Designing an antibody Fv against a Cajanus cajan bromodomain protein

The target is a bromo domain-containing protein from Cajanus cajan: MDRCKKLECWVILKRLMVGRDGWALKQPLVDDKSRSSNKEKISLENIESNLKKLKYSKVDEFANDMRLVFSYALQYPSWSEVHKTARRIKDTFELS

The starting Fv, with its heavy (H:) and light (L:) chains each numbered sequentially, is: VH: QVQLVQSGAEVKKPGESVKVSCKASGYTFKIAYIHWVRQAPGQGLEWMGWILLYNGKTQYNEKFKGRVTITADKSTSTAYMELSSLRSEDTAVYYCARVHGRDTYWGQGTTVTVSS VL: DIQMTQSPSSLSASVGDRVTITCKASQNIEEWLAWYQQKPGKAPKLLISSATYLHSGVPSRFSGSGSGTDFTLTISSLQPEDFATYFCQQDYSLPLTFGQGTKVEIK

Modelled complex:
């Protein structure tokens, strides 16, 4: 992934992380003692680390990890602020 | 494996208060909701309110507003429900339930009996 | 408040029977419905979340279907340990509300 594409991903990620709604998605939503997969442990902080470590070769890999974070939060019931916040962040992300 | 252990049964007189504890074990302190739900003898389930453990935010069923207070202590992984101005119709089994993602786990229940 | 109505209120069935229990919401709740089993003197046990998602450790003879306002819990082959009361619960909006329950008795 070239430097321009990496910078675009970084700007998008940091805007979402530092915004009003970032609190719900910054850290993993799974229990450390659960039998959850490593993919269920992904968070915005993990994606930030992956960007810093150049682990994404394509923008689509970054976008797929972002969508995975949203999908875990959207499993919370619709009455929850976690679900509502994830919906707002996802809608903002898909426009950019 | 998530386990929720509640405090023991209580016998109260009308006008008193009760505080029931709910200690979680086998989970990390992540984004999770603790709900309190009660069930009167022979009756259905009634939602009382929740607390979000992350930030301590609460929501209450308006039916109980003013009488119920839900709190949590992150250092002990324990949630509390206090119901004040008890009446005989508050006699019920009180449950805590932890919601995380699409999963819900229940405590064993705490019987509260209100009688003169 | 969203009213949840179950039917039937009770039923008797034989071991091996297919049993269906329905739950109707007073308004659209999308997929946000859970099914619980409760045995006398015990806490409710989650069976199904999000209308169709089978909770870990629940036998595969249990299944859920429906969306919107009409939901169904099915037990494909009733076992002796399945006698209990079953509740639906909407997870769509606050206050959370429960169906009145369906008592399943094994003949």
């Amino acid at each position: 992934m070239d430097r321009c594409k990496k910078l675009e991903c970084w700007v998008i990620l940091k805007r979402l992380m530092v915004g009003r709604d970032g609190w719900a998605l910054k850290q993993p939503l799974v229990d450390d003692k659960s039998r959850s997969s490593n993919k269920e442990k992904i968070s915005l902080e993990n994606i930030e680390s992956n960007l810093k470590k150049l682990k994404y070769s394509k923008v689509d890999e970054f976008a797929n990890d972002m969508r995975l974070v949203f999908s875990y939060a959207l499993q919370y019931p619709s009455w929850s602020e976690v679900h509502k916040t994830a919906r707002r962040i996802k809608d903002t992300f898909e426009l950019s | 494996q998530v386990q929720l252990v509640q405090s023991g049964a209580e016998v109260k007189k009308p006008g008193e208060s009760v505080k029931v504890s709910c200690k979680a074990s086998g989970y990390t302190f992540k984004i999770a909701y603790i709900h309190w739900v009660r069930q009167a003898p022979g009756q259905g389930l009634e939602w009382m309110g929740w607390i979000l453990l992350y930030n301590g935010k609460t929501q209450y069923n308006e039916k109980f507003k003013g009488r119920v207070t839900i709190t949590a202590d992150k250092s002990t992984s324990t949630a509390y429900m206090e119901l004040s101005s008890l009446r005989s119709e508050d006699t019920a089994v009180y449950y805590c339930a932890r919601v995380h993602g699409r999963d819900t786990y229940w405590g064993q229940g705490t019987t509260v009996t209100v009688s003169s | 408040d969203i009213q949840m109505t179950q039917s039937p209120s009770s039923l008797s069935a034989s071991v091996g029977d297919r049993v269906t229990i329905t739950c109707k919401a007073s308004q659209n709740i999308e997929e946000w419905l859970a099914w619980y089993q409760q045995k006398p003197g015990k806490a409710p046990k989650l069976l199904i979340s999000s209308a169709t998602y089978l909770h870990s450790g629940v036998p595969s003879r249990f299944s859920g279907s429906g969306s919107g306002t009409d939901f169904t819990l099915t037990i494909s082959s009733l076992q002796p340990e399945d006698f209990a009361t079953y509740f639906c619960q909407q997870d769509y909006s606050l206050p959370l509300t429960f169906g009145q329950g369906t008592k399943v008795e094994i003949k």

All structures and effects described here come from computation, and none has been measured in an experiment.

What happens when the starting design receives H:I31D/H:R102S? Predicted affinity falls sharply. In the starting design, H:Ile31 in CDR-H1 lies among the target's Trp23, Leu29, Tyr76 and Val82 (residues without a prefix are always the target's), and its backbone hydrogen-bonds to Tyr76. H:Arg102 in CDR-H3 rests against Gln75. The variant cannot be placed on the target reliably, so there are no new contacts to compare. A charged aspartate would plausibly be costly to bury among those hydrophobic side chains, and serine may be too short to reach Gln75, but the trial cannot divide the loss between them. The starting design remains the current lead.

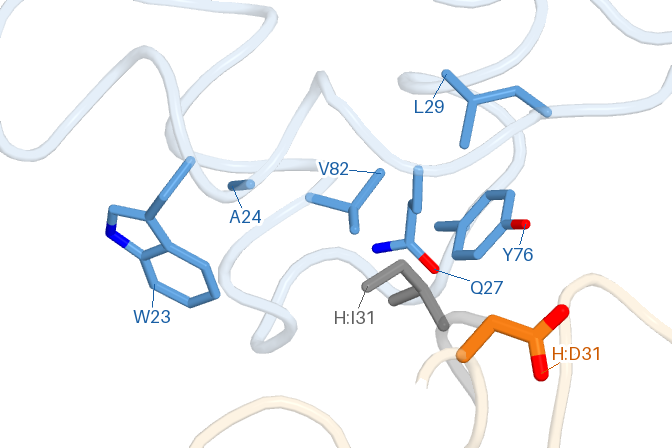
The site of H:I31D beside Trp23, Leu29, Tyr76 and Val82, with the old side chain in gray, the new one in orange and target residues in blue. In every panel, a dashed line is a polar contact in that particular model; the text follows the consensus of the predictions, so the two can differ.

How does the design respond to H:H100F/L:D91Q? Predicted affinity rises. H:His100 in CDR-H3 hydrogen-bonds to Tyr76 and the backbone of Leu29, whereas phenylalanine gives up those bonds and lays its ring against Leu29, Val30 and Asp31. In CDR-L3, L:Asp91 touches Pro77 and Trp79, hydrogen-bonds to Trp79 and makes a backbone-to-backbone bond with Ser78. Glutamine keeps the Pro77 contact and pairs its backbone with that of Trp79 instead. Nearby, the backbone of H:Gly101 gains a bond to Tyr76, while H:Ile31 loses its packing against Tyr76 and H:Val99 leaves Pro77.

The gain may come from covering a partly hydrophobic loop with an aromatic ring, from removing a charge beside Pro77 and Trp79, or from both. The two changes are carried forward together in the current lead.

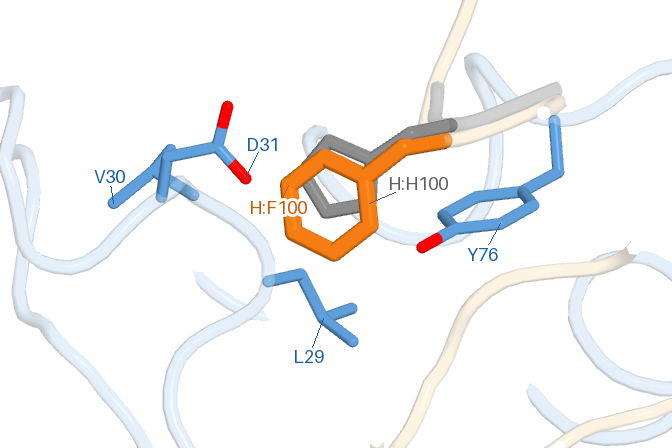
H:H100F shown with the target's Leu29, Val30, Asp31 and Tyr76.

What is the effect of H:F100N/L:W32S? The pair is predicted to be severely damaging. H:Asn100 hydrogen-bonds to Tyr76 but does not cover Leu29, Val30 and Asp31 as the phenylalanine does. L:Trp32 in CDR-L1 spreads across Tyr76, Pro77, Ser78 and His83, and serine replaces all of this with a hydrogen bond to Ser78. H:Tyr27 and H:Val99 pick up contacts with Asp31 and Pro77, respectively, but H:Ile31 loses Trp23, and the backbone bonds from H:Gly101 to Tyr76 and from L:Tyr92 to Ser78 disappear. The likely lesson is that exposed hydrogen bonds, which compete with water, are a poor exchange for broad aromatic contact. Neither change can be blamed separately, and neither is kept.

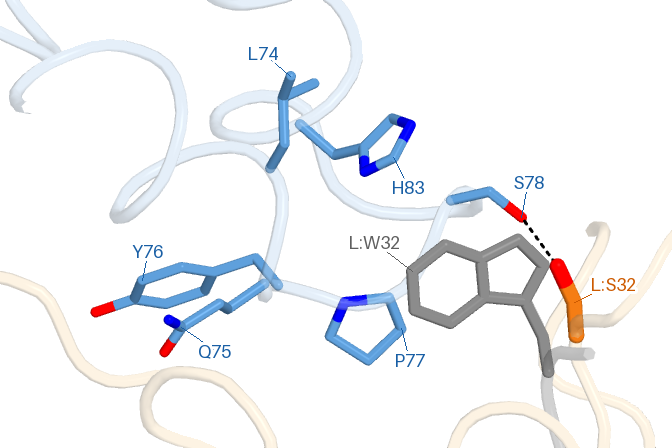
L:W32S shown with the target's Tyr76, Pro77, Ser78 and His83.

Where does H:G101F/L:Y92I take the design? The combination is computed to be unfavorable. H:Phe101 retains the glycine's backbone bond to Tyr76 and adds side-chain contact with Tyr72, Gln75 and Tyr76, while H:Arg102 gains a hydrogen bond to Gln75. L:Ile92 makes the same backbone bonds to Ser78 and Trp79 as the tyrosine. Since the interface looks richer, the contacts do not explain the loss. CDR-H3 may need the flexibility of glycine, or the tyrosine ring may support CDR-L3. The current lead stays as it is.

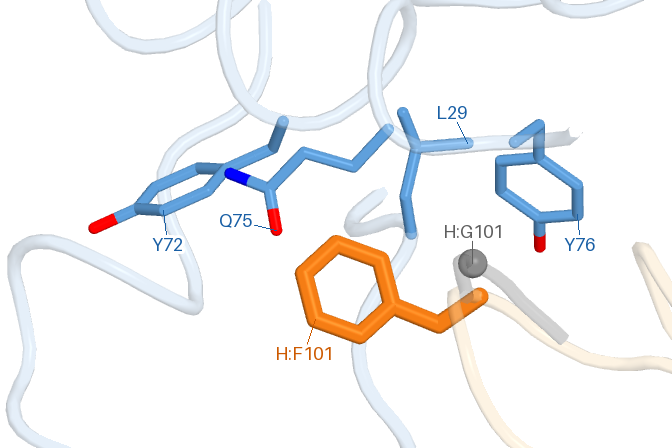
H:G101F shown with the target's Leu29, Tyr72, Gln75 and Tyr76.

What follows from H:I31M on its own? This change is predicted to be advantageous. Like isoleucine, methionine contacts Trp23 and Leu29 and bonds through its backbone to Tyr76, but it also reaches the helical residue Ala24. Its longer, unbranched side chain probably fits deeper into this hydrophobic patch, enough to outweigh the loss of the bond between H:Gly101 and Tyr76. A preference for nonpolar chemistry here is also consistent with the result for the aspartate-containing pair. H:Met31 joins H:Phe100 and L:Gln91 in the current lead.

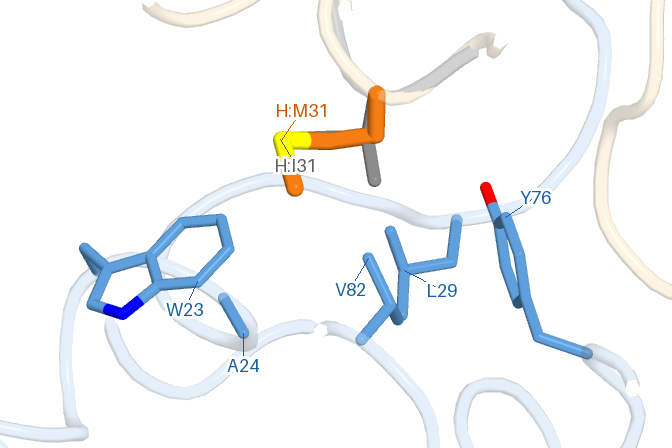
H:I31M shown with the target's Trp23, Ala24, Leu29, Tyr76 and Val82.

How does L:S93D compare with the current lead? Predicted affinity is essentially unchanged. L:Ser93 in CDR-L3 only grazes Trp79, and aspartate does the same. The side chain probably faces mostly water, where a new charge costs little and has no partner to reward it. The serine stays.

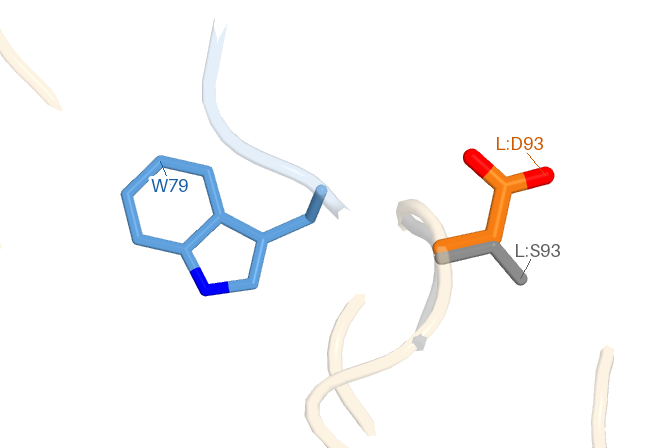
L:S93D shown with the target's Trp79.

What does H:G101I do? Predicted affinity falls. In the current lead, H:Gly101 lies at the very edge of contact with Gln75, Tyr76 and Pro77. Isoleucine presses against Gln75 and Tyr76, and H:Trp50 gains contact with Glu81, but the neighboring H:Phe100 comes away from Leu29. This time the loss belongs to position 101 alone. Taken with the earlier phenylalanine variant, it suggests that a bulky residue here disturbs the preferred shape of CDR-H3, even while making contacts of its own. Glycine is retained.

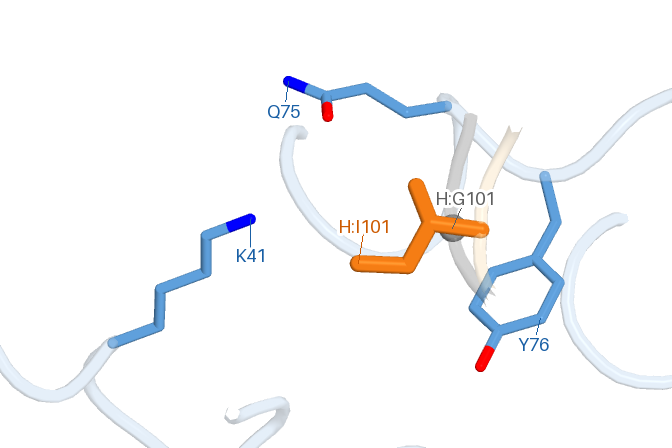
H:G101I shown with the target's Lys41, Gln75 and Tyr76.

What comes of H:Y54F? The change is predicted to be tolerated, with no clear gain or loss. H:Tyr54 in CDR-H2 sits against Trp23, and so does phenylalanine. The two differ only by a hydroxyl group, which therefore appears to contribute little. The current lead keeps its tyrosine.

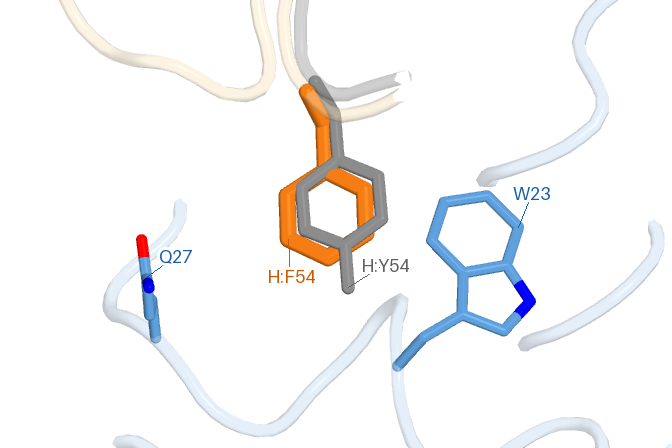
H:Y54F shown with the target's Trp23 and Gln27.

And what of H:Y54R/H:F100I? Together they are computed to be unfavorable. H:Arg54 abandons the ring contact with Trp23 and hydrogen-bonds to Gln27. H:Ile100 no longer covers Leu29, Val30 and Asp31, and merely brushes Tyr76. Isoleucine is hydrophobic, but its short, branched side chain seems unable to reach the surface that phenylalanine covers. Aromatic contact is lost at both sites, so either change could be responsible, and both are dropped.

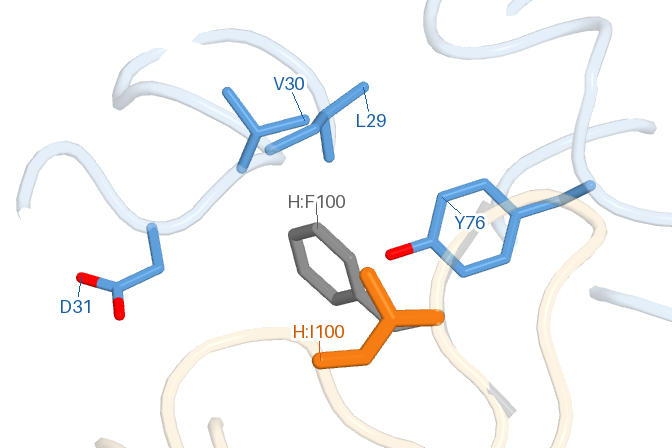
H:F100I shown with the target's Leu29, Val30, Asp31 and Tyr76.

How do H:Y54F/L:S93D behave in combination? Predicted affinity holds steady. H:Phe54 takes over the tyrosine's contact with Trp23, and L:Asp93 stays on the fringe of Trp79, as serine does. Each is neutral alone, and combining them reveals no cooperation. The current lead is unaltered.

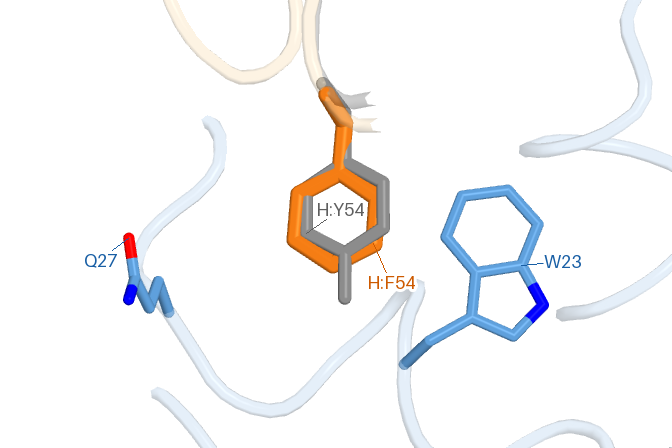
H:Y54F, from the paired trial, shown with the target's Trp23 and Gln27.

What is the result of H:L52F/L:S93D? The pair is computed to be neutral. H:Leu52 in CDR-H2 contacts Trp23, and the larger phenylalanine keeps that contact while extending to Val82. L:Asp93 again makes only glancing contact with Trp79, and L:Gln91 loses its backbone bond to that residue. There is evidently room in the model for a ring at position 52, but no net benefit appears, so neither change is adopted.

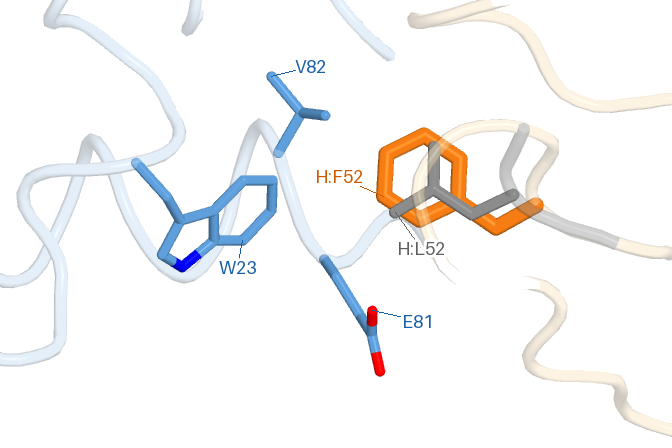
H:L52F shown with the target's Trp23, Glu81 and Val82.

Does L:L33V make a difference? It is predicted to be tolerated, leaving the design about level with the current lead. Although position 33 follows L:Trp32 in CDR-L1, neither leucine nor valine makes a lasting contact with the target. This position typically points into the antibody's own core, which may accept a slightly smaller hydrophobic residue. Leucine remains.

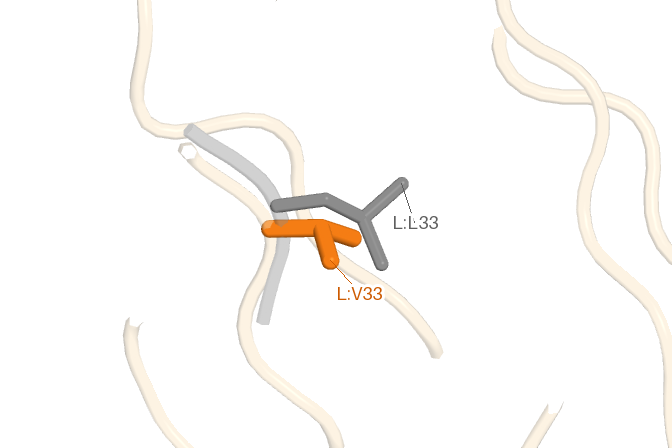
The site of L:L33V, with no target residue near enough to be drawn.

What happens with H:L52F/L:L33V? Predicted affinity stays about where it is. H:Phe52 again adds Val82 to the leucine's contact with Trp23, position 33 of the light chain remains out of contact, and L:Gln91 gains a backbone bond to Ser78. The outcome matches that of the other H:Phe52 variant, in which L:Gln91 loses a bond, so both the Val82 contact and these backbone shifts seem to carry little weight. The current lead stands.

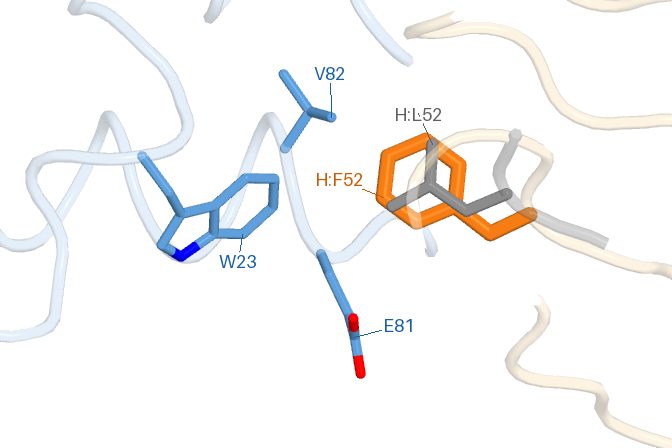
H:L52F, from the trial that also has L:L33V, shown with the target's Trp23, Glu81 and Val82.

How does the design fare with L:H55Q/L:S93D? These changes are predicted to be tolerated without improving it. Neither histidine nor glutamine at position 55 of CDR-L2 engages the target consistently, and L:Asp93, like serine, only skims Trp79. Both sites seem too peripheral for these polar exchanges to matter, and neither change is carried forward.

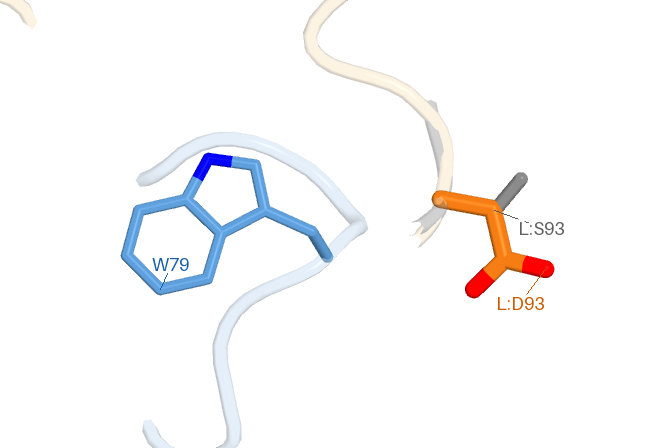
L:S93D, from the trial that also has L:H55Q, shown with the target's Trp79.

What does H:K30T bring? It is computed to have no appreciable effect. H:Lys30 in CDR-H1 has no stable contact with the target, while threonine forms a hydrogen bond to Gln27. That bond probably just replaces ones that both partners would otherwise make with water. The lysine stays.

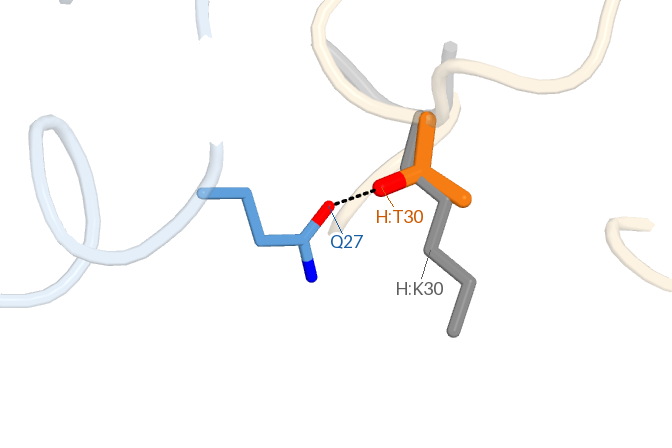
H:K30T shown with the target's Gln27.

The best design overall is therefore the current lead, carrying H:I31M/H:H100F/L:D91Q. Its predicted affinity is far above that of the starting design, although confidence in its modelled interface is only moderate.

Its sequence is: VH: QVQLVQSGAEVKKPGESVKVSCKASGYTFKMAYIHWVRQAPGQGLEWMGWILLYNGKTQYNEKFKGRVTITADKSTSTAYMELSSLRSEDTAVYYCARVFGRDTYWGQGTTVTVSS VL: DIQMTQSPSSLSASVGDRVTITCKASQNIEEWLAWYQQKPGKAPKLLISSATYLHSGVPSRFSGSGSGTDFTLTISSLQPEDFATYFCQQQYSLPLTFGQGTKVEIK

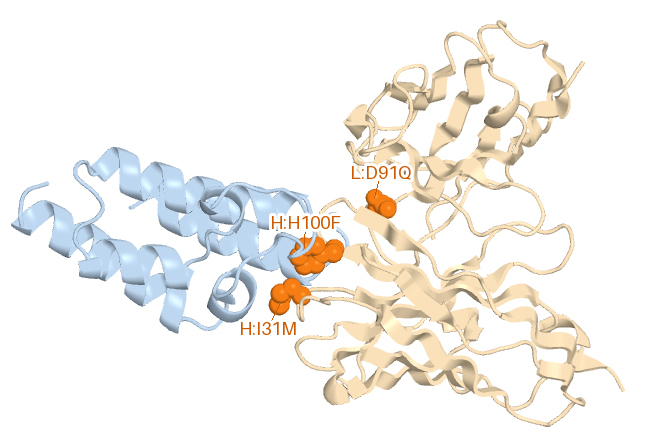
The whole final complex, with the target in pale blue, the binder in pale orange and the side chains that differ from the start as orange spheres.

The predictions favor a binder that covers the target's hydrophobic patches with side chains of the right shape. The patch of Trp23, Ala24 and Leu29 suits a long, flexible, nonpolar residue, H:Met31. Trp23 is also met by H:Leu52 and H:Tyr54, and phenylalanine serves about equally well at either position. The loop from Leu29 to Asp31 appears to suit the ring of H:Phe100, and the stretch from Tyr76 to Ser78, along with His83, the broad face of L:Trp32. Neutral L:Gln91 fits beside Pro77. The evidence for those last three positions comes only from paired changes.

Other contacts in the final model look worth preserving, though the trials do not test them individually. Trp79 is enclosed by H:Tyr33, H:His35, H:Trp50, L:Leu94 and L:Leu96, with its backbone bonded to CDR-L3. H:Tyr33 also hydrogen-bonds to the backbone of Glu81 and Val82. H:Phe29 lies along Val30 to Asp32, H:Arg102 meets Gln75, and H:Lys57 and H:Arg98 form salt bridges with Glu81 and Asp31, respectively.

The predictions argue against bulk in place of H:Gly101. Less directly, they argue against a charge at H:Met31 and against trading the aromatic contacts for smaller or more polar side chains. The changes tried at H:Lys30, L:Leu33, L:His55 and L:Ser93 offer no computed advantage, and an added contact or hydrogen bond is not in itself a sign of higher predicted affinity.